# Reading a nanobody interface on a Pseudomonas HEAT repeat protein

Our starting design is a 113-residue nanobody (VHH) modelled against the helices of a HEAT repeat domain-containing protein from Pseudomonas.

Target sequence, possibly a single domain: MSMYSRFDVCISRYADDEVPTDYWSDVEVVNASGILEEFSDTDWSELLAAVNGKSEFWILRMCESMGSVADERALAVLLDLMFHESETVRYAALDAIRSMTSSGVEAGKCFALIASAIERAKQENNQAGRVSVLNLEHLLTSR

Starting nanobody: EVQLVESGGGVVQPGGSLRLSCVASRITSGILLMAWYRQTPGNQRDWLATILRRGPIDYADSVKGRFTVSRDNAKNTVYLQMNSLRPEDTALYYCRDPFFDYWGQGTLVTVSS

Predicted complex (target, then binder):
């Protein structure tokens, strides 16, 4: 079973609702992150091919699992999702990028795209994600 | 292995236009994002623009308003439309897939009278 398939199985168990269980948030998200850290280029290619066919809830769990992964490919996936049609997905992607940035992942070569996504998000009327957007903006402007 | 091939470079007078293409082959996942760079002799490659699969584009200030990026996902192709060209736009132009860190070989643009 490929690492992508292991990731898919892990995520799918917790993709029934928008709000994750406490067990996901406290325990299983770490296991999902560990699987991502073992992705080969082939596994990343499988993820890219599959992600737009996944449910919104699956995508939310994926975003949550990426926040602690020190890998530019995870950052690239999240950057694309910051422009997803679902506002909930956009803010999950922003929060994951905020988490990556506060853990020391450098956004240098993707900074302009992140800045553009922040400006779009600031113009939206969704108050639920606004804290994460402002925190990310603060992290990027202070370095 | 993924291969990126730029084309459309050439010689053009100042104020002219050119359209560059970047075709990606041997990609099964599609292109998540693609970037355009250029390089003049003796200098580092300068970032020009990045386009995401979902369509958002970011441009360097030096080309904003003159250059336009577009993509055709069915053809795995990204385009750079260059208008109002200036002699300082003379460079070797590259596309890059930052996700897998692949670079094309480049296509030469010369702007001169």

Numbering is sequential along each chain, without an antibody scheme. All structures and outcomes here come from computation, and no affinity is measured.

In CDR1, the binder's S29 rests on target S45 and L48, and its L32 lies against target L48, A76, V77 and D80. In CDR2, T50, L52 and P56 cover the target's F83 and L113, while R54 forms salt bridges with target D80 and E85. In CDR3, F99 sits among the target's W44, L48, R73, A76 and V77, and F100 meets target D41 and S45.

Every substitution is in the binder. Each candidate is built from and compared with the reference, the best design so far.

## L to M at position 33

Should this substitution go into affinity maturation?

Prediction: Optional; binding seems about the same.

In CDR1, L33 only grazes the target's A76 and L113, whereas methionine settles against A76. Exchanging similar hydrophobic side chains at a lightly engaged position apparently matters little. The starting design remains the reference.

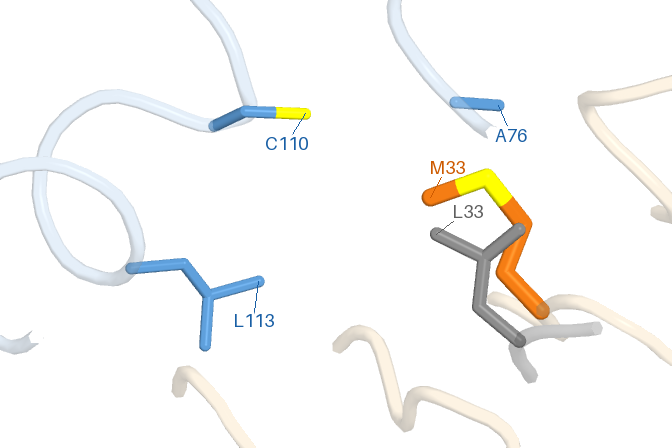
L to M at position 33 near target A76, C110 and L113, with the old side chain gray, the new one orange and target residues blue. Only one of the repeated predictions is pictured each time, with dashes for its possible hydrogen bonds; the discussion ignores those that don't recur across predictions.

## L to I at position 32, L to I at 52, R to Y at 54

Is this set positive, negative or null for affinity?

Prediction: Negative, most likely, and strongly so.

No reliable binding arrangement emerges. Tyrosine cannot reproduce R54's salt bridges to target D80 and E85, and the isoleucines change the shape of two packing side chains. Any of these could be responsible. The reference stands.

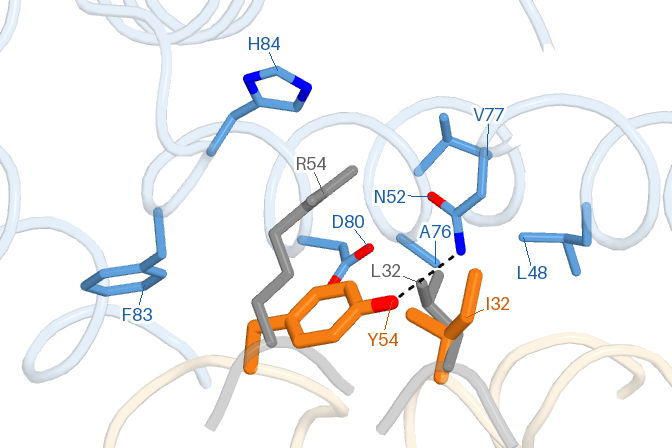
R to Y at position 54 and L to I at 32, with target L48, N52, D80 and F83.

## S to T at position 29, D to R at 58

Is this candidate a stronger binder than the reference?

Prediction: No, much weaker.

The model cannot place it with confidence. Threonine adds a branch where S29 meets target S45 and L48. In CDR2, arginine brings length and opposite charge where D58 skims target A112, L113 and S116. Crowding is plausible at either site, and we keep neither substitution.

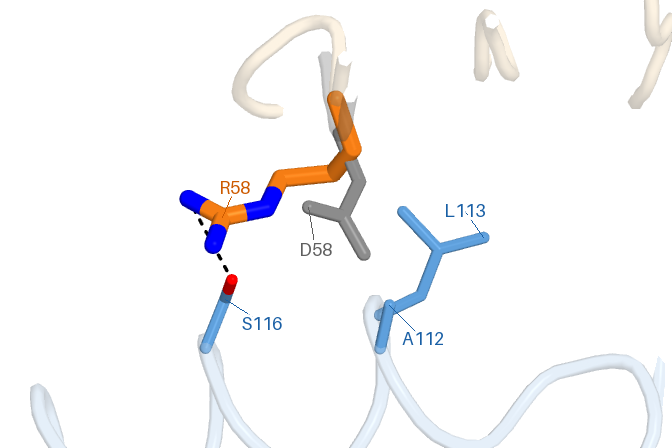
D to R at position 58, beside target A112, L113 and S116.

## T to S at position 50, F to Y at 100

Is this pair favourable or unfavourable for binding?

Prediction: Unfavourable, by a wide margin.

Both substitutions look conservative, yet the docking becomes uncertain. Serine lacks the methyl group of T50, which rests on target L113, and tyrosine adds a hydroxyl to the ring against target D41 and S45. We cannot separate their effects, and both are dropped.

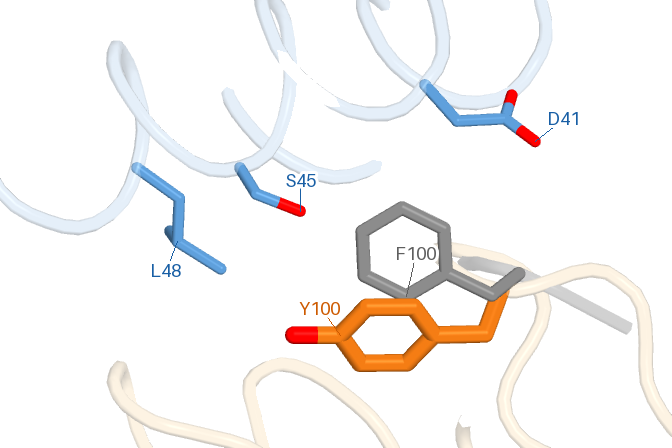
F to Y at position 100, beside target D41, S45 and L48.

## L to W at position 32, L to Y at 52, F to L at 100

Which describes this candidate better: stronger than the reference, or weaker?

Prediction: A far weaker binder.

W32 reaches target V51 but leaves A76, Y52 trades target F83 for L79, and L100 hardly engages. Binder L33 and R53 gain contacts, but F99 loses target W44, S29 loses S45, and R54 loses E85. The larger rings may displace their neighbours while leucine underfills position 100. The reference is unchanged.

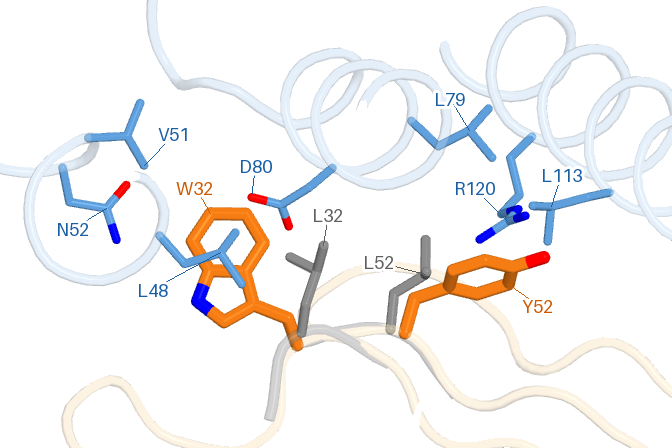
L to W at position 32 and L to Y at 52, with target L48, V51, L79, D80 and L113.

## S to V at position 29

What is the net effect of this substitution on binding?

Prediction: A net loss.

Valine touches target A49 instead of S45 and L48, and the binder's R54 loses its salt bridge to target E85. A branched side chain may fit poorly against this helix, which would also agree with the threonine candidate. Serine stays.

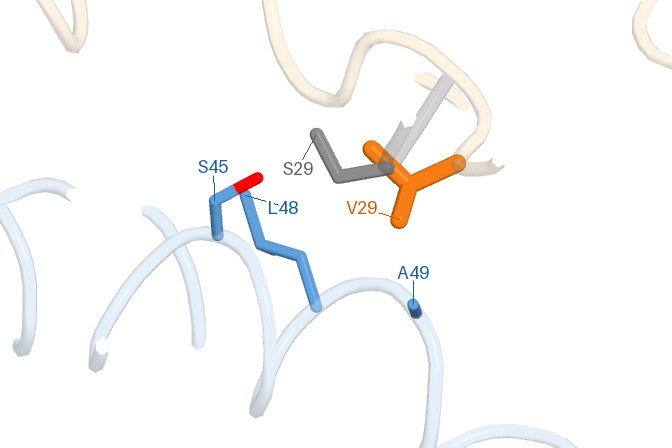
S to V at position 29, beside target S45, L48 and A49.

## R to E at position 54

Should we take this substitution into affinity maturation?

Prediction: No; it seems to undermine binding severely.

R54 pairs with target D80 and E85, hydrogen-bonds to N52 and the D80 backbone, and lies along F83 and H84. With glutamate, no dependable complex is found. A shorter, negative side chain probably turns attraction into repulsion at this acidic patch. We retain arginine.

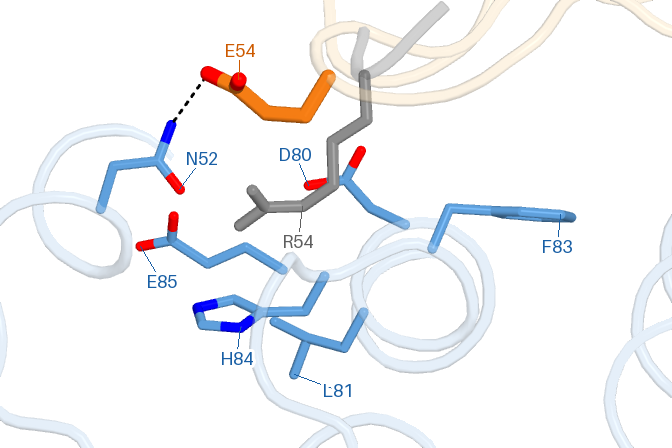
R to E at position 54, among target N52, D80, F83, H84 and E85.

## P to L at position 56

Would you rate this substitution positive, negative or null for affinity?

Prediction: Positive, most likely.

Proline contacts only the target's F83; leucine keeps that contact and extends to S116 and A117. Binder L52 shifts from F83 to L79 and D80, and the backbone of binder R53 hydrogen-bonds to target D80. Broader packing, perhaps with a freer loop, seems to outweigh R54's lost salt bridge to target E85. This candidate becomes the reference.

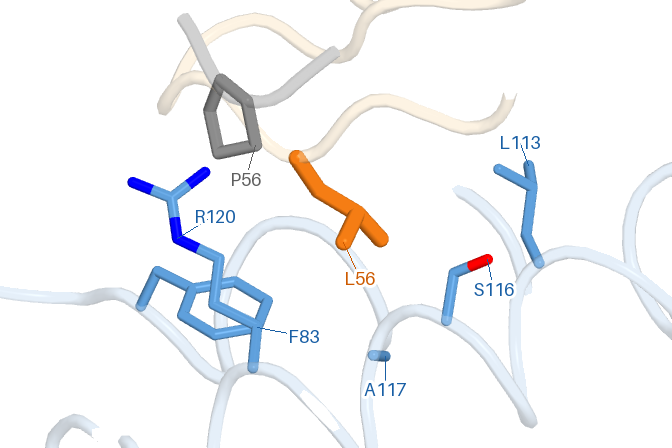
P to L at position 56, with target F83, L113, S116, A117 and R120.

## R to D at position 53, F to G at 100

Does this candidate bind more strongly than the new reference?

Prediction: No, far more weakly.

Its position on the target is unresolved. Glycine removes the ring that now covers target D41, W44, S45 and L48. Aspartate could in principle keep R53's backbone hydrogen bond, but puts negative charge near target D80. Either could be costly, and neither is kept.

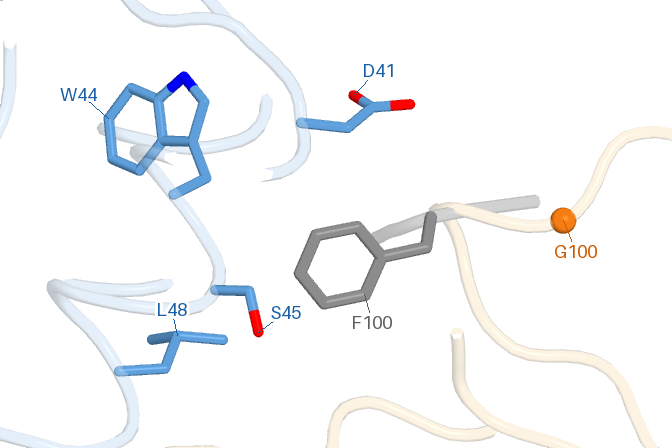
F to G at position 100, laid onto the earlier design's pose beside target D41, W44, S45 and L48.

## L to W at position 32, F to I at 99

Are these substitutions favourable or unfavourable for binding?

Prediction: Markedly unfavourable.

W32 hydrogen-bonds to the target's L48 backbone and reaches V51, but gives up A76 and V77. I99 lacks phenylalanine's contacts with target W44 and V77. Binder L33 picks up A76, while L52 and R53 lose their hold on target D80 and S29 leaves S45. The new hydrogen bond apparently cannot repay the disturbed packing, so the reference holds.

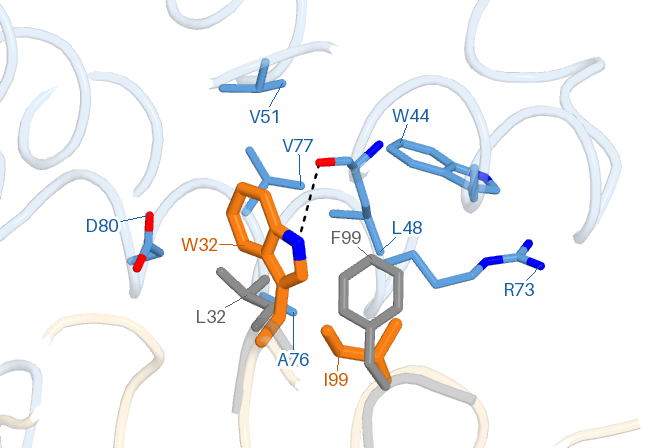
L to W at position 32 and F to I at 99, with target W44, L48, V51, A76 and V77.

## R to E at position 53, G to L at 55, F to Y at 100

Is this a stronger binder than the reference, or a weaker one?

Prediction: A much weaker one.

No convincing placement is obtained. Glutamate brings negative charge toward target D80. Leucine may strain the loop at G55, whose backbone hydrogen-bonds to target R120. Tyrosine again adds a hydroxyl at position 100, though never on its own. We discard the set without knowing which part matters most.

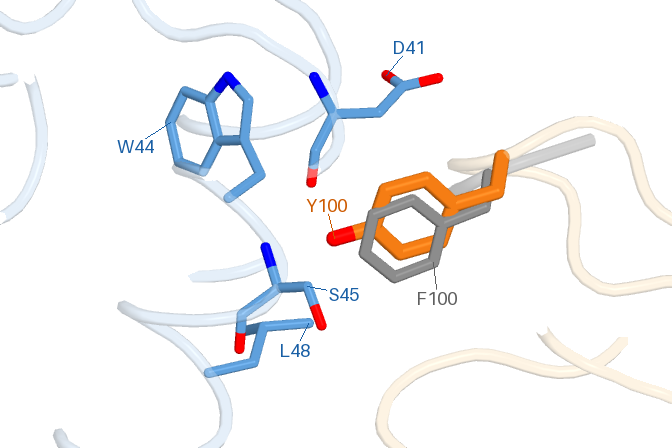
F to Y at position 100, overlaid on the earlier design's pose with target D41, W44, S45 and L48.

## L to Y at position 52, R to F at 54

What net change in binding follows from this pair?

Prediction: A large net loss.

The binding mode becomes uncertain. Tyrosine may be too bulky where L52 fits against target L79, D80 and L113. Phenylalanine might pack beside target F83 and H84, but cannot form R54's salt bridge to D80. The reference remains.

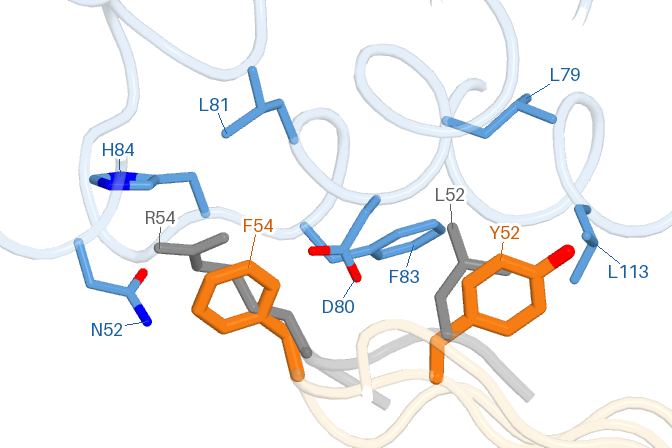
R to F at position 54 and L to Y at 52, with target L79, D80, F83, H84 and L113.

## L to H at position 52, R to H at 53, R to L at 54

Do these substitutions belong in affinity maturation?

Prediction: No; they seem to weaken binding greatly.

The model finds no trustworthy fit. A polar ring replaces leucine against target L79 and L113, and the loop loses two arginines near target D80. Lost charge pairing would fit every replacement of R54, although it is not isolated here. Nothing carries forward.

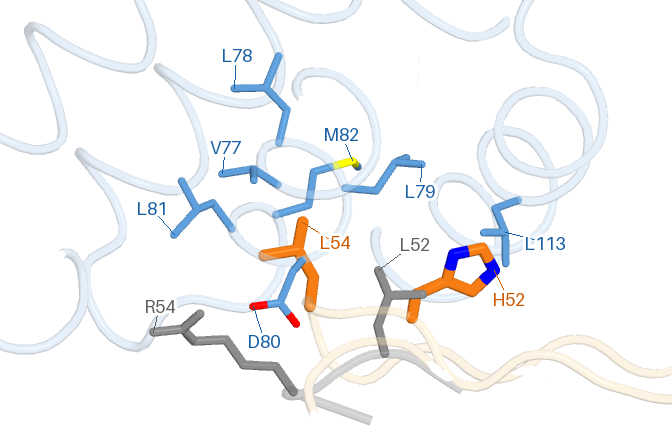
R to L at position 54 and L to H at 52, laid onto the earlier design's pose near target L79, D80 and L113.

## L to I at position 33, P to E at 98

Positive, negative or null: how does this pair rate for affinity?

Prediction: Most likely positive.

I33 remains peripheral, brushing target C110 and L113 where leucine brushes A76 and L113. In CDR3, P98 has no lasting contact, but E98 lies against target K109. An acid may suit that lysine, especially with the binder's positive R96 nearby, though neither substitution is tested alone. Both enter the reference.

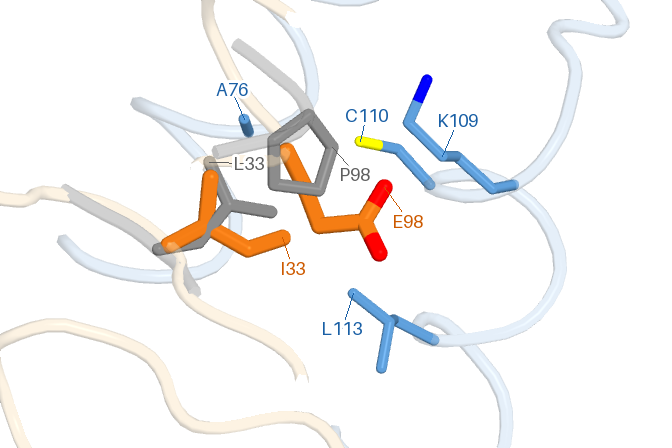
L to I at position 33 and P to E at 98, with target A76, K109, C110 and L113.

## T to W at position 50

Is this candidate a stronger binder than the updated reference?

Prediction: No, weaker.

Tryptophan keeps threonine's contact with target L113 and adds A112, while binder I33 gains target A76. These contacts do not explain the loss; the large ring may simply fit awkwardly. Threonine stays.

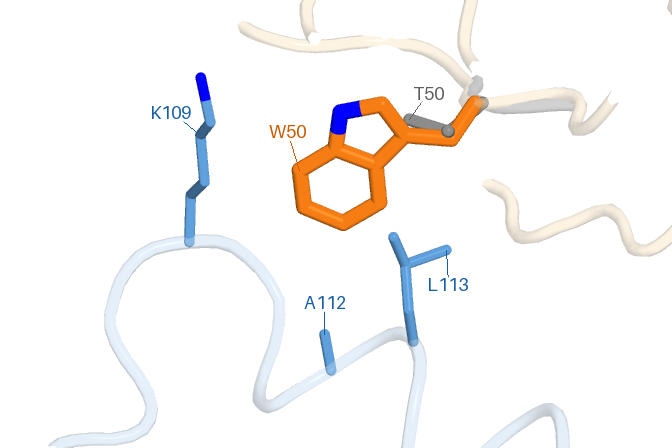
T to W at position 50, beside target K109, A112 and L113.

## S to G at position 29, I to M at 33, D to A at 58

Is this set favourable or unfavourable for binding?

Prediction: Favourable.

G29 makes only glancing contact with the target helix where serine rests on S45, L48 and A49. M33 engages target K109 and L113 more fully than isoleucine, and A58 trades aspartate's hydrogen bond to target S116 for packing on A112 and L113.

Elsewhere, binder W47, a framework residue, reaches target A112, L56 reaches L113, and R53 hydrogen-bonds to the L48 backbone, while E98 stops packing on K109. Smaller side chains may let the surfaces settle together, but the credit belongs to the set, which becomes the reference.

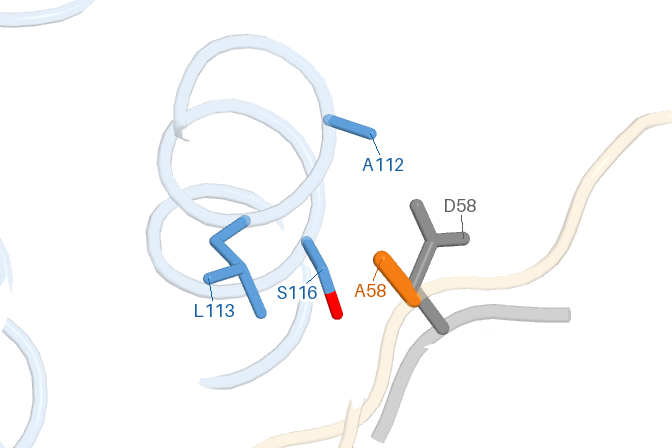
D to A at position 58, beside target A112, L113 and S116.

## What this target asks of a binder

The last reference is the best design overall, with a confidently modelled interface and far better predicted binding than the start. It carries G29, M33, L56, A58 and E98.

Final nanobody: EVQLVESGGGVVQPGGSLRLSCVASRITGGILMMAWYRQTPGNQRDWLATILRRGLIAYADSVKGRFTVSRDNAKNTVYLQMNSLRPEDTALYYCRDEFFDYWGQGTLVTVSS

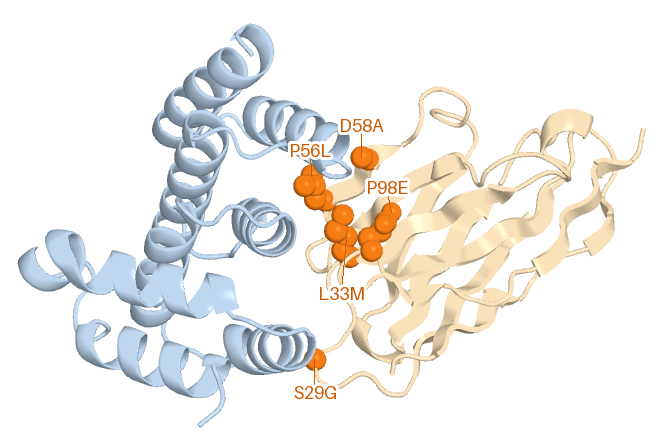
The whole final complex, with the target pale blue, the binder pale orange and side chains that differ from the start as orange spheres.

The predictions favour hydrophobic side chains of well-matched size. Binder L32, F99 and F100 cover the patch around target W44, L48, A76 and V77, while M33, T50, L52, L56 and A58 surround target L113. Among these, only leucine at 56 shows a predicted gain in isolation.

They also favour matched charges. Binder R54 pairs with target D80, and R53 adds a backbone hydrogen bond there. Target K109 forms a salt bridge with binder D101 and a hydrogen bond with E98's backbone, although binder R96 remains close with a like charge.

The predictions argue against an acid at binder position 54, valine at 29 and tryptophan at 50. Less certainly, because these come only in combinations, they disfavour bulky rings at 32 and 52, acids at 53, arginine at 58, and replacing either phenylalanine at 99 or 100.